The target is the DUF4307 domain-containing protein from Candidatus Phosphoribacter hodrii, and the binder is an antibody Fv made of a VH and a VL chain.

Target sequence, numbered from 1: MSSQRPRITPGTGKWWALGIAFTLAFTGFASWKVLSVADQAIDVTLTAVSVVDDRTTVVTFDLHRPPAQAVVCTVQAQDQRKAVVGTVTVDLPPATERTTTHQVTVKTTTRAFTGLVHDCVRA

Starting design, with each chain numbered straight through from 1: VH: EVQLQQSGPELVKPGASVKISCKASGYSFTDSYMNWVKQSHGKNLEWIGLIYLGEGNTRYNQKFKGKATLTVDKSSRTAYMELLSLTSEDSAVYYCARKLVGTPWLDVWGAGTTVTVSS VL: DIQMTQTTSSLSASLGDRVTISCRASQDIHLQVHWYQQKPDGTVNLLIFYADDLESGVPSRFSGSGSGTDYSLTISNLEQEDIATYFCQQYLNGPPTFGGGTKLEIK

Here is the predicted structure of the unmutated complex.
Amino acid sequence: MSSQRPRITPGTGKWWALGIAFTLAFTGFASWKVLSVADQAIDVTLTAVSVVDDRTTVVTFDLHRPPAQAVVCTVQAQDQRKAVVGTVTVDLPPATERTTTHQVTVKTTTRAFTGLVHDCVRA
Amino acid sequence: EVQLQQSGPELVKPGASVKISCKASGYSFTDSYMNWVKQSHGKNLEWIGLIYLGEGNTRYNQKFKGKATLTVDKSSRTAYMELLSLTSEDSAVYYCARKLVGTPWLDVWGAGTTVTVSS
Amino acid sequence: DIQMTQTTSSLSASLGDRVTISCRASQDIHLQVHWYQQKPDGTVNLLIFYADDLESGVPSRFSGSGSGTDYSLTISNLEQEDIATYFCQQYLNGPPTFGGGTKLEIK
Repeated sequence: MSSQRPRITPGTGKWWALGIAFTLAFTGFASWKVLSVADQAIDVTLTAVSVVDDRTTVVTFDLHRPPAQAVVCTVQAQDQRKAVVGTVTVDLPPATERTTTHQVTVKTTTRAFTGLVHDCVRA
Repeated sequence: EVQLQQSGPELVKPGASVKISCKASGYSFTDSYMNWVKQSHGKNLEWIGLIYLGEGNTRYNQKFKGKATLTVDKSSRTAYMELLSLTSEDSAVYYCARKLVGTPWLDVWGAGTTVTVSS
Repeated sequence: DIQMTQTTSSLSASLGDRVTISCRASQDIHLQVHWYQQKPDGTVNLLIFYADDLESGVPSRFSGSGSGTDYSLTISNLEQEDIATYFCQQYLNGPPTFGGGTKLEIK
């Protein structure tokens, strides 16, 4: 025997090793998922809504996306009861900047109270 | 005056490919998308896809992925559609139509290009 | 995909008549309907966008109406040059889709 070492209680070392390995694998996988989702995210920041008249609402927003990603956005206008009174789908071309500003006119059936960007998805 | 000039009629054999063109004039070419529409038997209209004339980005109707390829040559102000592996079902009139960035309608149409697939 | 239905495929009317062409969507399209005229020679023109806005240069005898799923194109005082096939089109969701067309003829 080349050395004398305290014996680890049977079964404890295996469980600690398995627990550490699982924790590292889970943490690594979770970290990779979070970074992948964040890098590919498409986000919208509503910057202005102008209710021009009883049939017209202009929605202005900033689009945050991966550079060169073309997107299709759905823009809505709503009345005071949150009923959708107008919807438009627009194709937004790619840009070199990560953030671009867009102004979209929404025709409505009645006067809107506000507008919003319902979603933007990859084209 | 805005005009879209399409190439002339094409008679092709089954299995071949064809490339038809749409030349734009009278406006800022890069502020728009070129859309392509198929009309079968003088009746049914089907949207094929669009191409952004500024950078060549495309969006296709899933039905036409693998059948149609859209390209653009900005220097000649010409959009192209190539149809692959032609069959008799591809015999139709094909239109190009302009969509301005920020609008959801096709405001100017070409005269159409007739493609006839026969043995 | 949104289905656009024009139940009347062919329609005959006399000069000076008021003609209405109907279009129905399979879901609410929020005024995102556009109307096109295809002349007998194959020439296609935009007539109406956003359900009821008249394209520049289109005669005022053309008008659009509707909401929700039901839309129509009306031609007042029909003229010989109005012989054409009329298509409705949606551009709200999925691929843009067209109605089957309504061919208008003069008696």

Every structure and every binding outcome described here comes from computer prediction, and none has been measured.

The starting design is the first template. The first mutant carries isoleucine in place of Val101 in CDR-H3 of VH. In the template, this valine packs against the target's Pro93. Predicted binding is unchanged, and the template stays as it is. The isoleucine rests on the same proline. Both side chains are greasy and branched, so the extra carbon probably adds little that Pro93 can use.

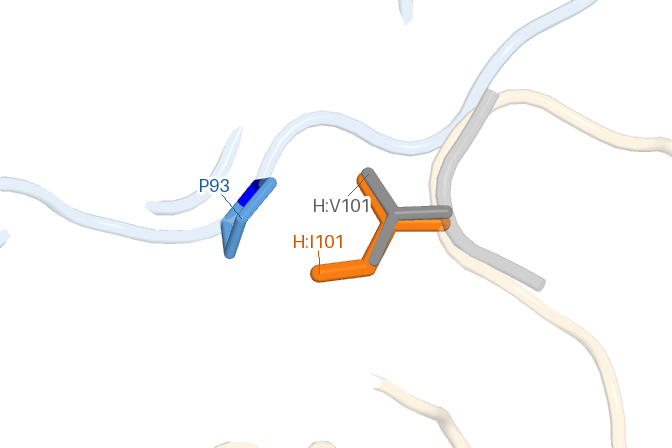
Close-up of isoleucine (orange) in place of VH Val101 (gray), with the target's Pro93 in blue. The close-ups each come from a single predicted structure, whose polar contacts are dashed; only those that persist from model to model count as bonds in the text.

The next mutant has arginine in place of Gly94 in CDR-L3 of VL. The glycine has no lasting contact with the target. The mutant is expected to be a weaker binder, so the template is kept. The model does not place the arginine reliably, so no new contacts can be read. A likely reason is that a long, charged side chain is hard to house where there was none before.

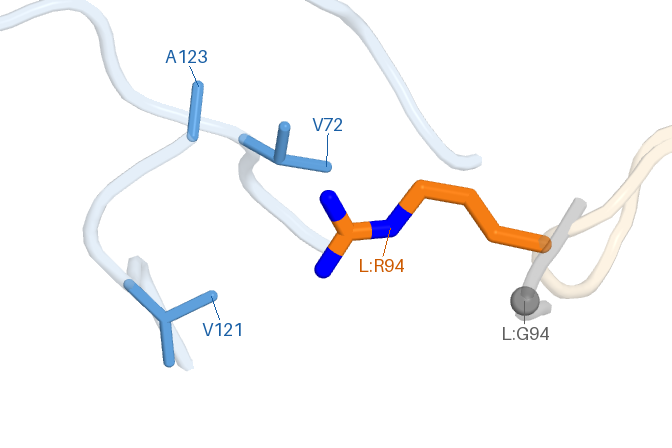
Close-up of arginine in place of VL Gly94, with the target's Val72, Val121 and Ala123.

Three VL substitutions come together in the next mutant: isoleucine in place of Leu31 (CDR-L1), methionine in place of Asp52 (CDR-L2) and phenylalanine in place of Tyr91 (CDR-L3). In the template, Leu31 packs on the target's Lys107, Thr108 and Thr109. Asp52 forms salt bridges with the target's Arg55 and Lys107, and Tyr91 hydrogen-bonds to the target's Asp91. The predicted effect is strongly negative, and the template does not change. The mutant's pose is too uncertain to show what replaces these contacts. Methionine cannot form Asp52's salt bridges, which may contribute, but the three changes are not separated here.

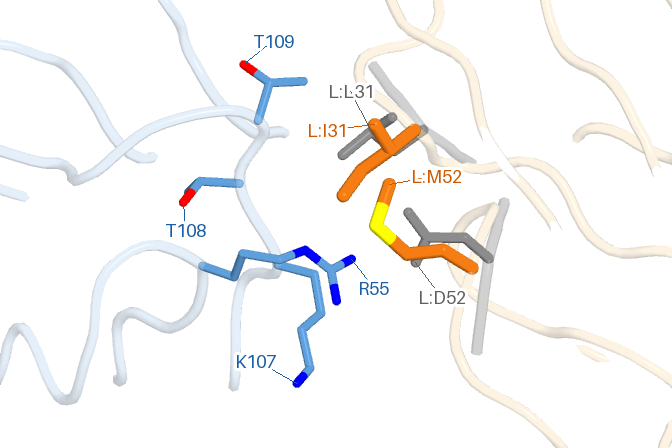
Close-up of isoleucine in place of VL Leu31 and methionine in place of VL Asp52, with the target's Arg55, Lys107, Thr108 and Thr109.

Another triple mutant follows: aspartate in place of VH Glu55 (CDR-H2), asparagine in place of VH Val101 (CDR-H3) and arginine in place of VL Tyr50 (CDR-L2). Glu55 packs on the target's Pro94, and Val101 on its Pro93. Tyr50 packs on the target's Val88 and Lys107, its side chain hydrogen-bonds to the backbone of Thr105, and its own backbone hydrogen-bonds to Lys107. This mutant comes out far behind in the prediction, and the template stands. Its placement is again unreliable. Arginine at position 50 would put positive charge near the target's Lys107, a plausible source of repulsion, though the blame cannot be assigned to one change.

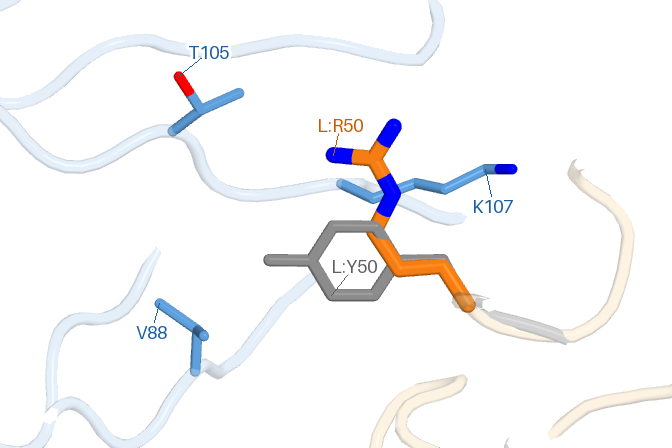
Close-up of arginine in place of VL Tyr50, laid onto the pose of the earlier design, with the target's Val88, Thr105 and Lys107.

Now VL position 91 is changed alone, with lysine in place of Tyr91. The tyrosine hydrogen-bonds to the target's Asp91. Predicted binding is reduced, and the template remains. One might expect lysine to pair with an aspartate, but the model finds no dependable pose that shows it doing so. Asp91 already has salt bridges with Arg59 and Lys99 of VH, so a third positive charge may be surplus.

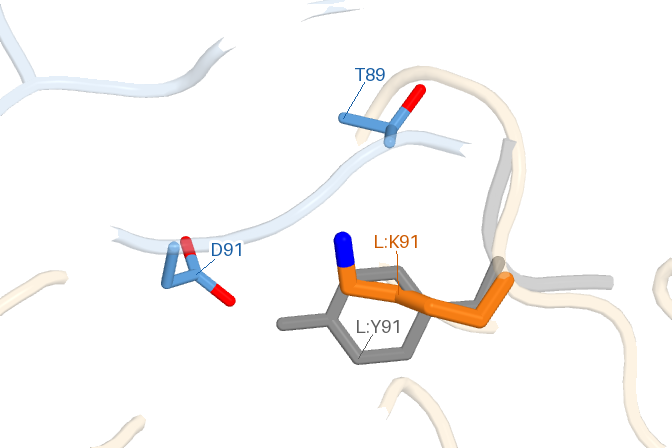
Close-up of lysine in place of VL Tyr91, with the target's Thr89 and Asp91.

The next mutant combines phenylalanine in place of VH Tyr33 (CDR-H1), tyrosine in place of VH Trp105 (CDR-H3) and glycine in place of VL Gln32 (CDR-L1). Tyr33 packs on the target's Asp91 and hydrogen-bonds to its backbone. Trp105 has no steady target contact. Gln32 packs on the target's Thr87 and Val88 and hydrogen-bonds to the backbone of Thr87. Predicted binding is improved, and this mutant becomes the template, carrying all three changes. Phe33 packs on the target's Asp91 and Pro93, Tyr105 still has no steady contact, and Gly32 has none either, while VL His30 now also packs on the target's Gly86. An aromatic ring against a proline is a favorable pairing, but the gain belongs to the trio and cannot be credited to any one member.

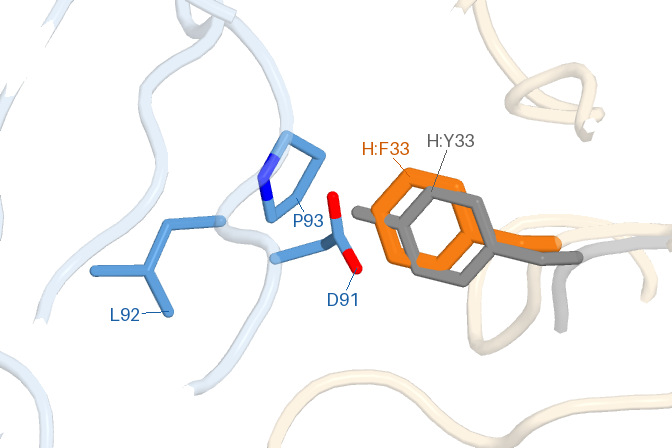
Close-up of phenylalanine in place of VH Tyr33, with the target's Asp91, Leu92 and Pro93.

On this new template, phenylalanine is tried in place of VH Arg59 in CDR-H2. The arginine packs on the target's Val72 and Ala123 and forms a salt bridge with its Asp91. The mutant is expected to be a much weaker binder, and the template is retained. No trustworthy pose emerges for the phenylalanine. The simplest inference is that an uncharged ring cannot replace the salt bridge.

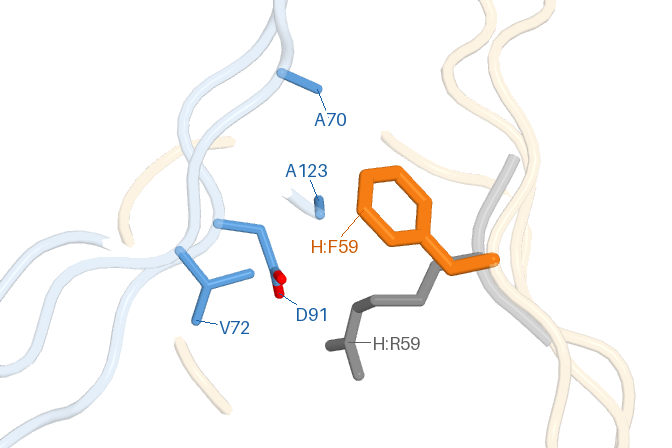
Close-up of phenylalanine in place of VH Arg59, with the target's Ala70, Val72, Asp91 and Ala123.

Attention moves to VL Leu92 in CDR-L3, where tyrosine is substituted. The leucine packs on the target's Thr87 and Val88, and its backbone hydrogen-bonds to Thr89. The predicted effect is negative, and the template is unchanged. The tyrosine keeps the backbone hydrogen bond and the packing on Thr87 but loses Val88. The larger, more polar side chain probably suits this spot less well than leucine.

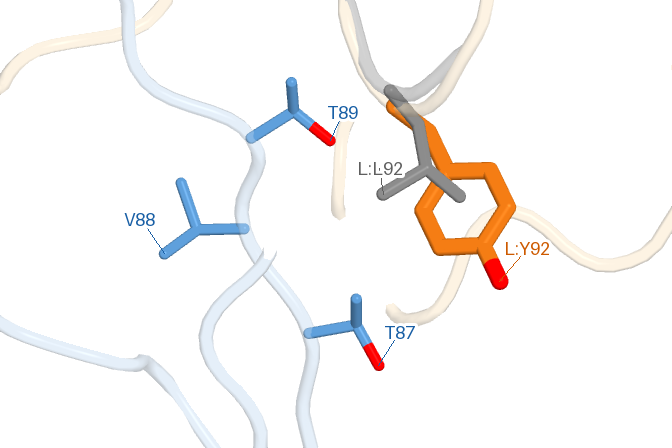
Close-up of tyrosine in place of VL Leu92, with the target's Thr87, Val88 and Thr89.

In CDR-H2 of VH, arginine is placed where Glu55 was. The glutamate packs on the target's Pro94. The mutant comes out ahead in the prediction and becomes the template. The arginine packs on the same proline, while VL Tyr91 now packs on the target's Thr89 and Asp91. These contacts do not clearly explain the gain. Exchanging a negative charge for a positive one may itself help.

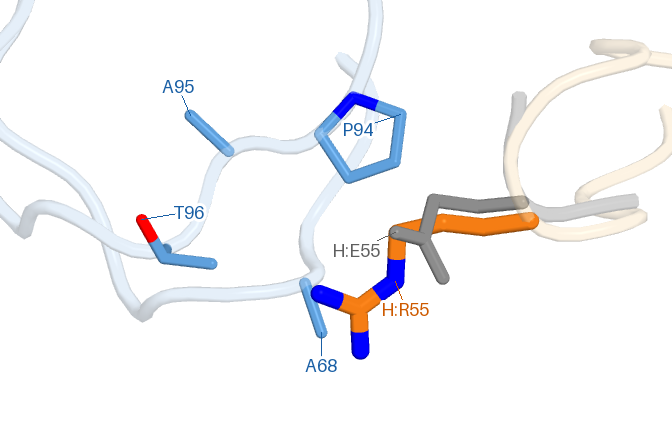
Close-up of arginine in place of VH Glu55, with the target's Ala68, Pro94, Ala95 and Thr96.

VL Leu92 is next replaced by alanine. In the current template, the leucine packs on the target's Thr87 and makes its backbone hydrogen bond to Thr89. Predicted binding is reduced, so the template holds. The backbone bond survives, but the packing on Thr87 is gone. New hydrogen bonds appear from VL His30 to the backbone of the target's Val84, and between the backbones of VL Tyr91 and the target's Thr89, without making up the deficit. Alanine is probably too small to fill leucine's place.

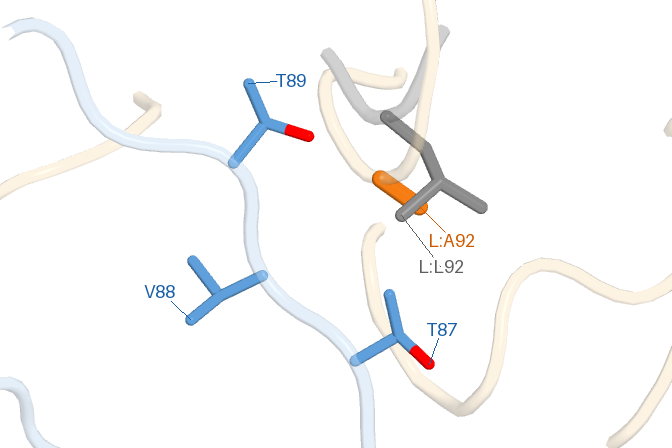
Close-up of alanine in place of VL Leu92, with the target's Thr87, Val88 and Thr89.

At the same position, glutamate now takes the place of VL Leu92, which has the contacts just described. This mutant is predicted to bind far less well, and the template stays. The glutamate still packs on Thr87 and keeps the backbone hydrogen bond to Thr89, while VH Phe33 no longer packs on the target's Leu92. The direct contacts look preserved, so the likelier problem is a negative charge where a greasy side chain fits.

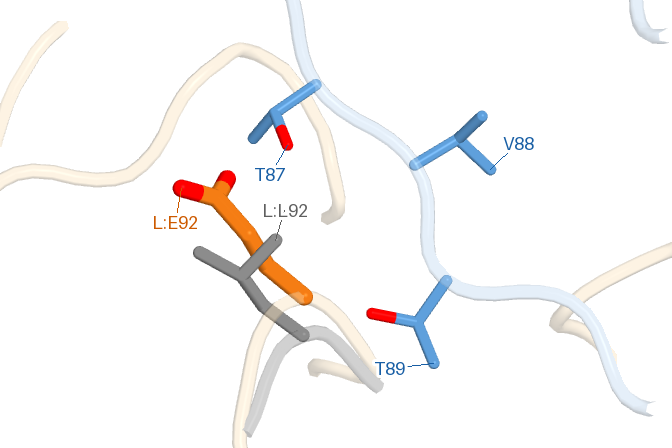
Close-up of glutamate in place of VL Leu92, with the target's Thr87, Val88 and Thr89.

Phenylalanine in place of VL Tyr91 is now tested by itself. The tyrosine packs on the target's Thr89 and Asp91 and hydrogen-bonds to Asp91. Predicted binding is unchanged, and the template is kept. The phenylalanine only grazes Thr89 and Asp91, and VH Phe33 again loses its packing on the target's Leu92, while VL Leu92 gains packing on Val88. The tyrosine's hydrogen bond therefore seems to contribute little. The same substitution was part of the earlier failed VL triple, which hints that its partners mattered more, although the template then was different.

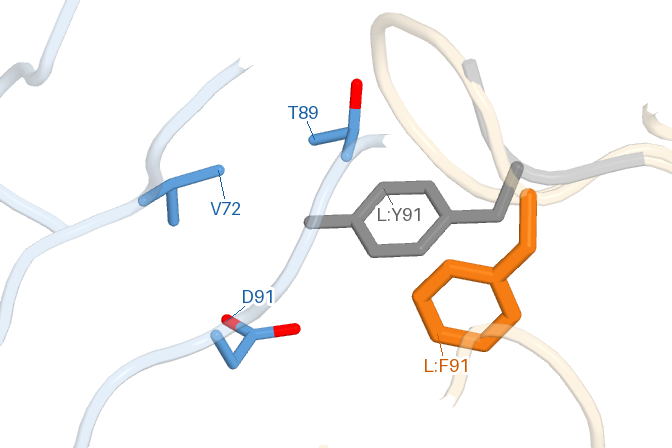
Close-up of phenylalanine in place of VL Tyr91, with the target's Val72, Thr89 and Asp91.

Phenylalanine is also tried in place of VL Leu92, which packs on the target's Thr87 and bonds through its backbone to Thr89. The mutant falls behind in the prediction, and the template does not move. Both of those contacts persist, but VL Tyr91 stops packing on Thr89 and Asp91. That loss is a poor explanation, since weakening the same contacts at position 91 cost nothing. A bulky ring may simply fit less well than leucine.

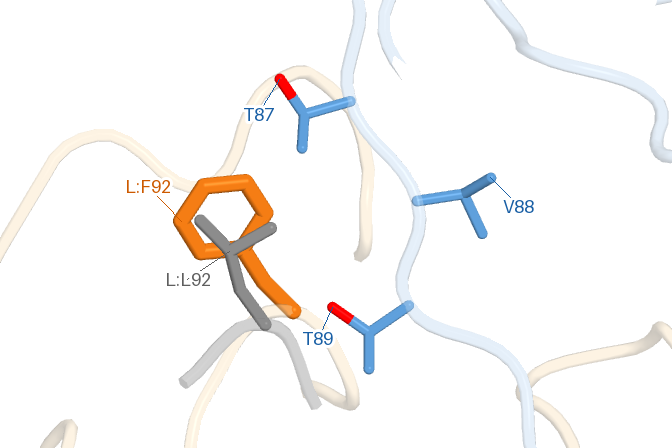
Close-up of phenylalanine in place of VL Leu92, with the target's Thr87, Val88 and Thr89.

Glycine in place of VL Tyr91 removes the side chain that packs on the target's Thr89 and Asp91 and hydrogen-bonds to Asp91. The predicted effect is neutral, and the template remains. Only a faint touch on Thr89 is left. This suggests that the side chain at position 91 is largely dispensable in this template.

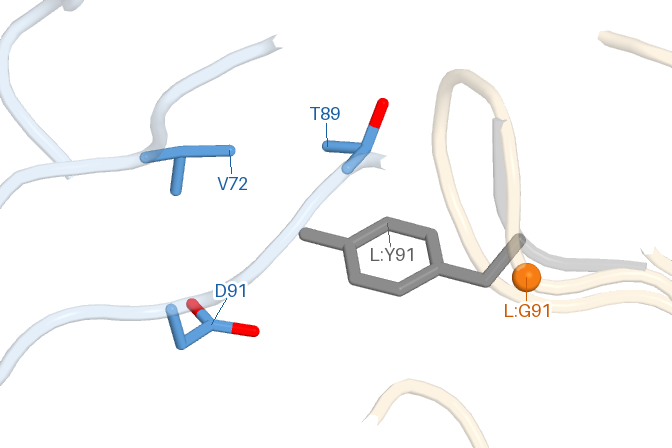
Close-up of glycine in place of VL Tyr91, with the target's Val72, Thr89 and Asp91.

In CDR-H3 of VH, tyrosine is put in place of Gly102. The glycine makes only marginal contact with the target's Val90 and Asp91. Predicted binding is greatly improved, and the mutant becomes the template. The tyrosine packs on the target's Leu92, His102 and Val104 and hydrogen-bonds to His102. Nearby, VH Lys99 adds packing on Asp91, and the backbone of VL Tyr50 hydrogen-bonds to Lys107. In exchange, VH Phe33 loses Leu92, and VH Asn57 loses a hydrogen bond to the backbone of Ala68. The likely reason is that a large aromatic side chain with a polar group now covers a surface that glycine left almost untouched.

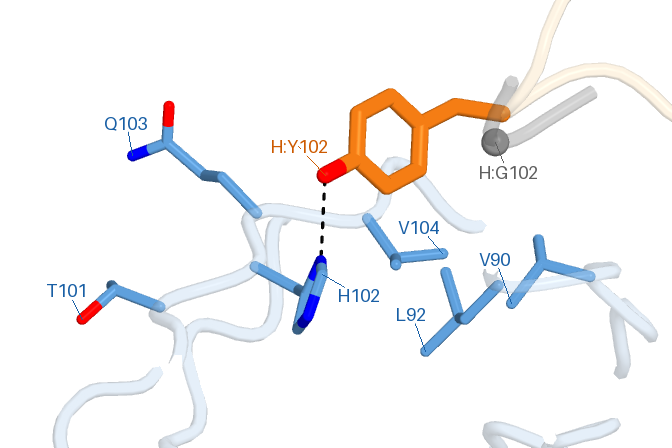
Close-up of tyrosine in place of VH Gly102, with the target's Val90, Leu92, Thr101, His102, Gln103 and Val104.

This last mutant is the best design overall and is predicted to bind far more strongly than the starting one. It carries Phe33, Arg55, Tyr102 and Tyr105 in VH and Gly32 in VL.

Final design, numbered as before: VH: EVQLQQSGPELVKPGASVKISCKASGYSFTDSFMNWVKQSHGKNLEWIGLIYLGRGNTRYNQKFKGKATLTVDKSSRTAYMELLSLTSEDSAVYYCARKLVYTPYLDVWGAGTTVTVSS VL: DIQMTQTTSSLSASLGDRVTISCRASQDIHLGVHWYQQKPDGTVNLLIFYADDLESGVPSRFSGSGSGTDYSLTISNLEQEDIATYFCQQYLNGPPTFGGGTKLEIK

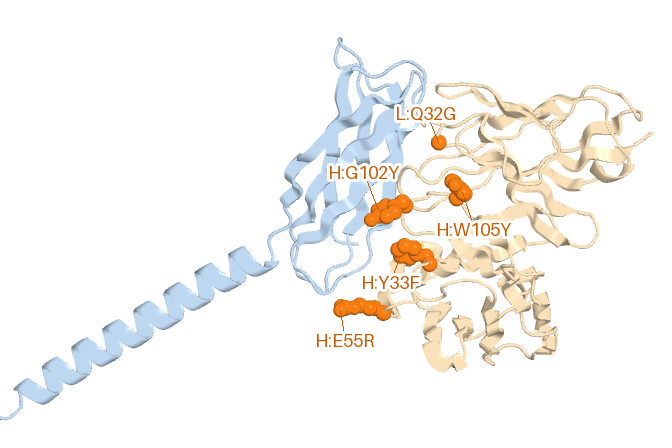
The whole final complex, with the target in pale blue, the binder in pale orange and the side chains that differ from the start as orange spheres.

For this target, the predictions favor a VH that brings positive charge to Asp91 and fills the surface beside it. Arg59 is the clearest charged anchor, and replacing it with phenylalanine is very costly. Lys99 makes a second salt bridge there but is untested. Position 102 wants a large aromatic side chain able to hydrogen-bond, and tyrosine brings the largest single gain. Around the target's Pro93 and Pro94, position 101 accepts valine or isoleucine equally, and position 55 favors arginine over glutamate. Phenylalanine at position 33 belongs to a helpful trio, so its own value is unproven, as is that of Tyr105 and VL Gly32.

In VL, position 92 wants leucine: alanine, tyrosine and phenylalanine all weaken the prediction, and glutamate does so severely. Position 91 tolerates tyrosine, phenylalanine or glycine, but lysine is best avoided, as is arginine at position 94. Leu31, Tyr50 and Asp52 meet the target around Lys107, with Asp52 supplying negative charge to Lys107 and Arg55. Keeping all three is prudent, though they were changed only in combinations, so their separate worth remains uncertain.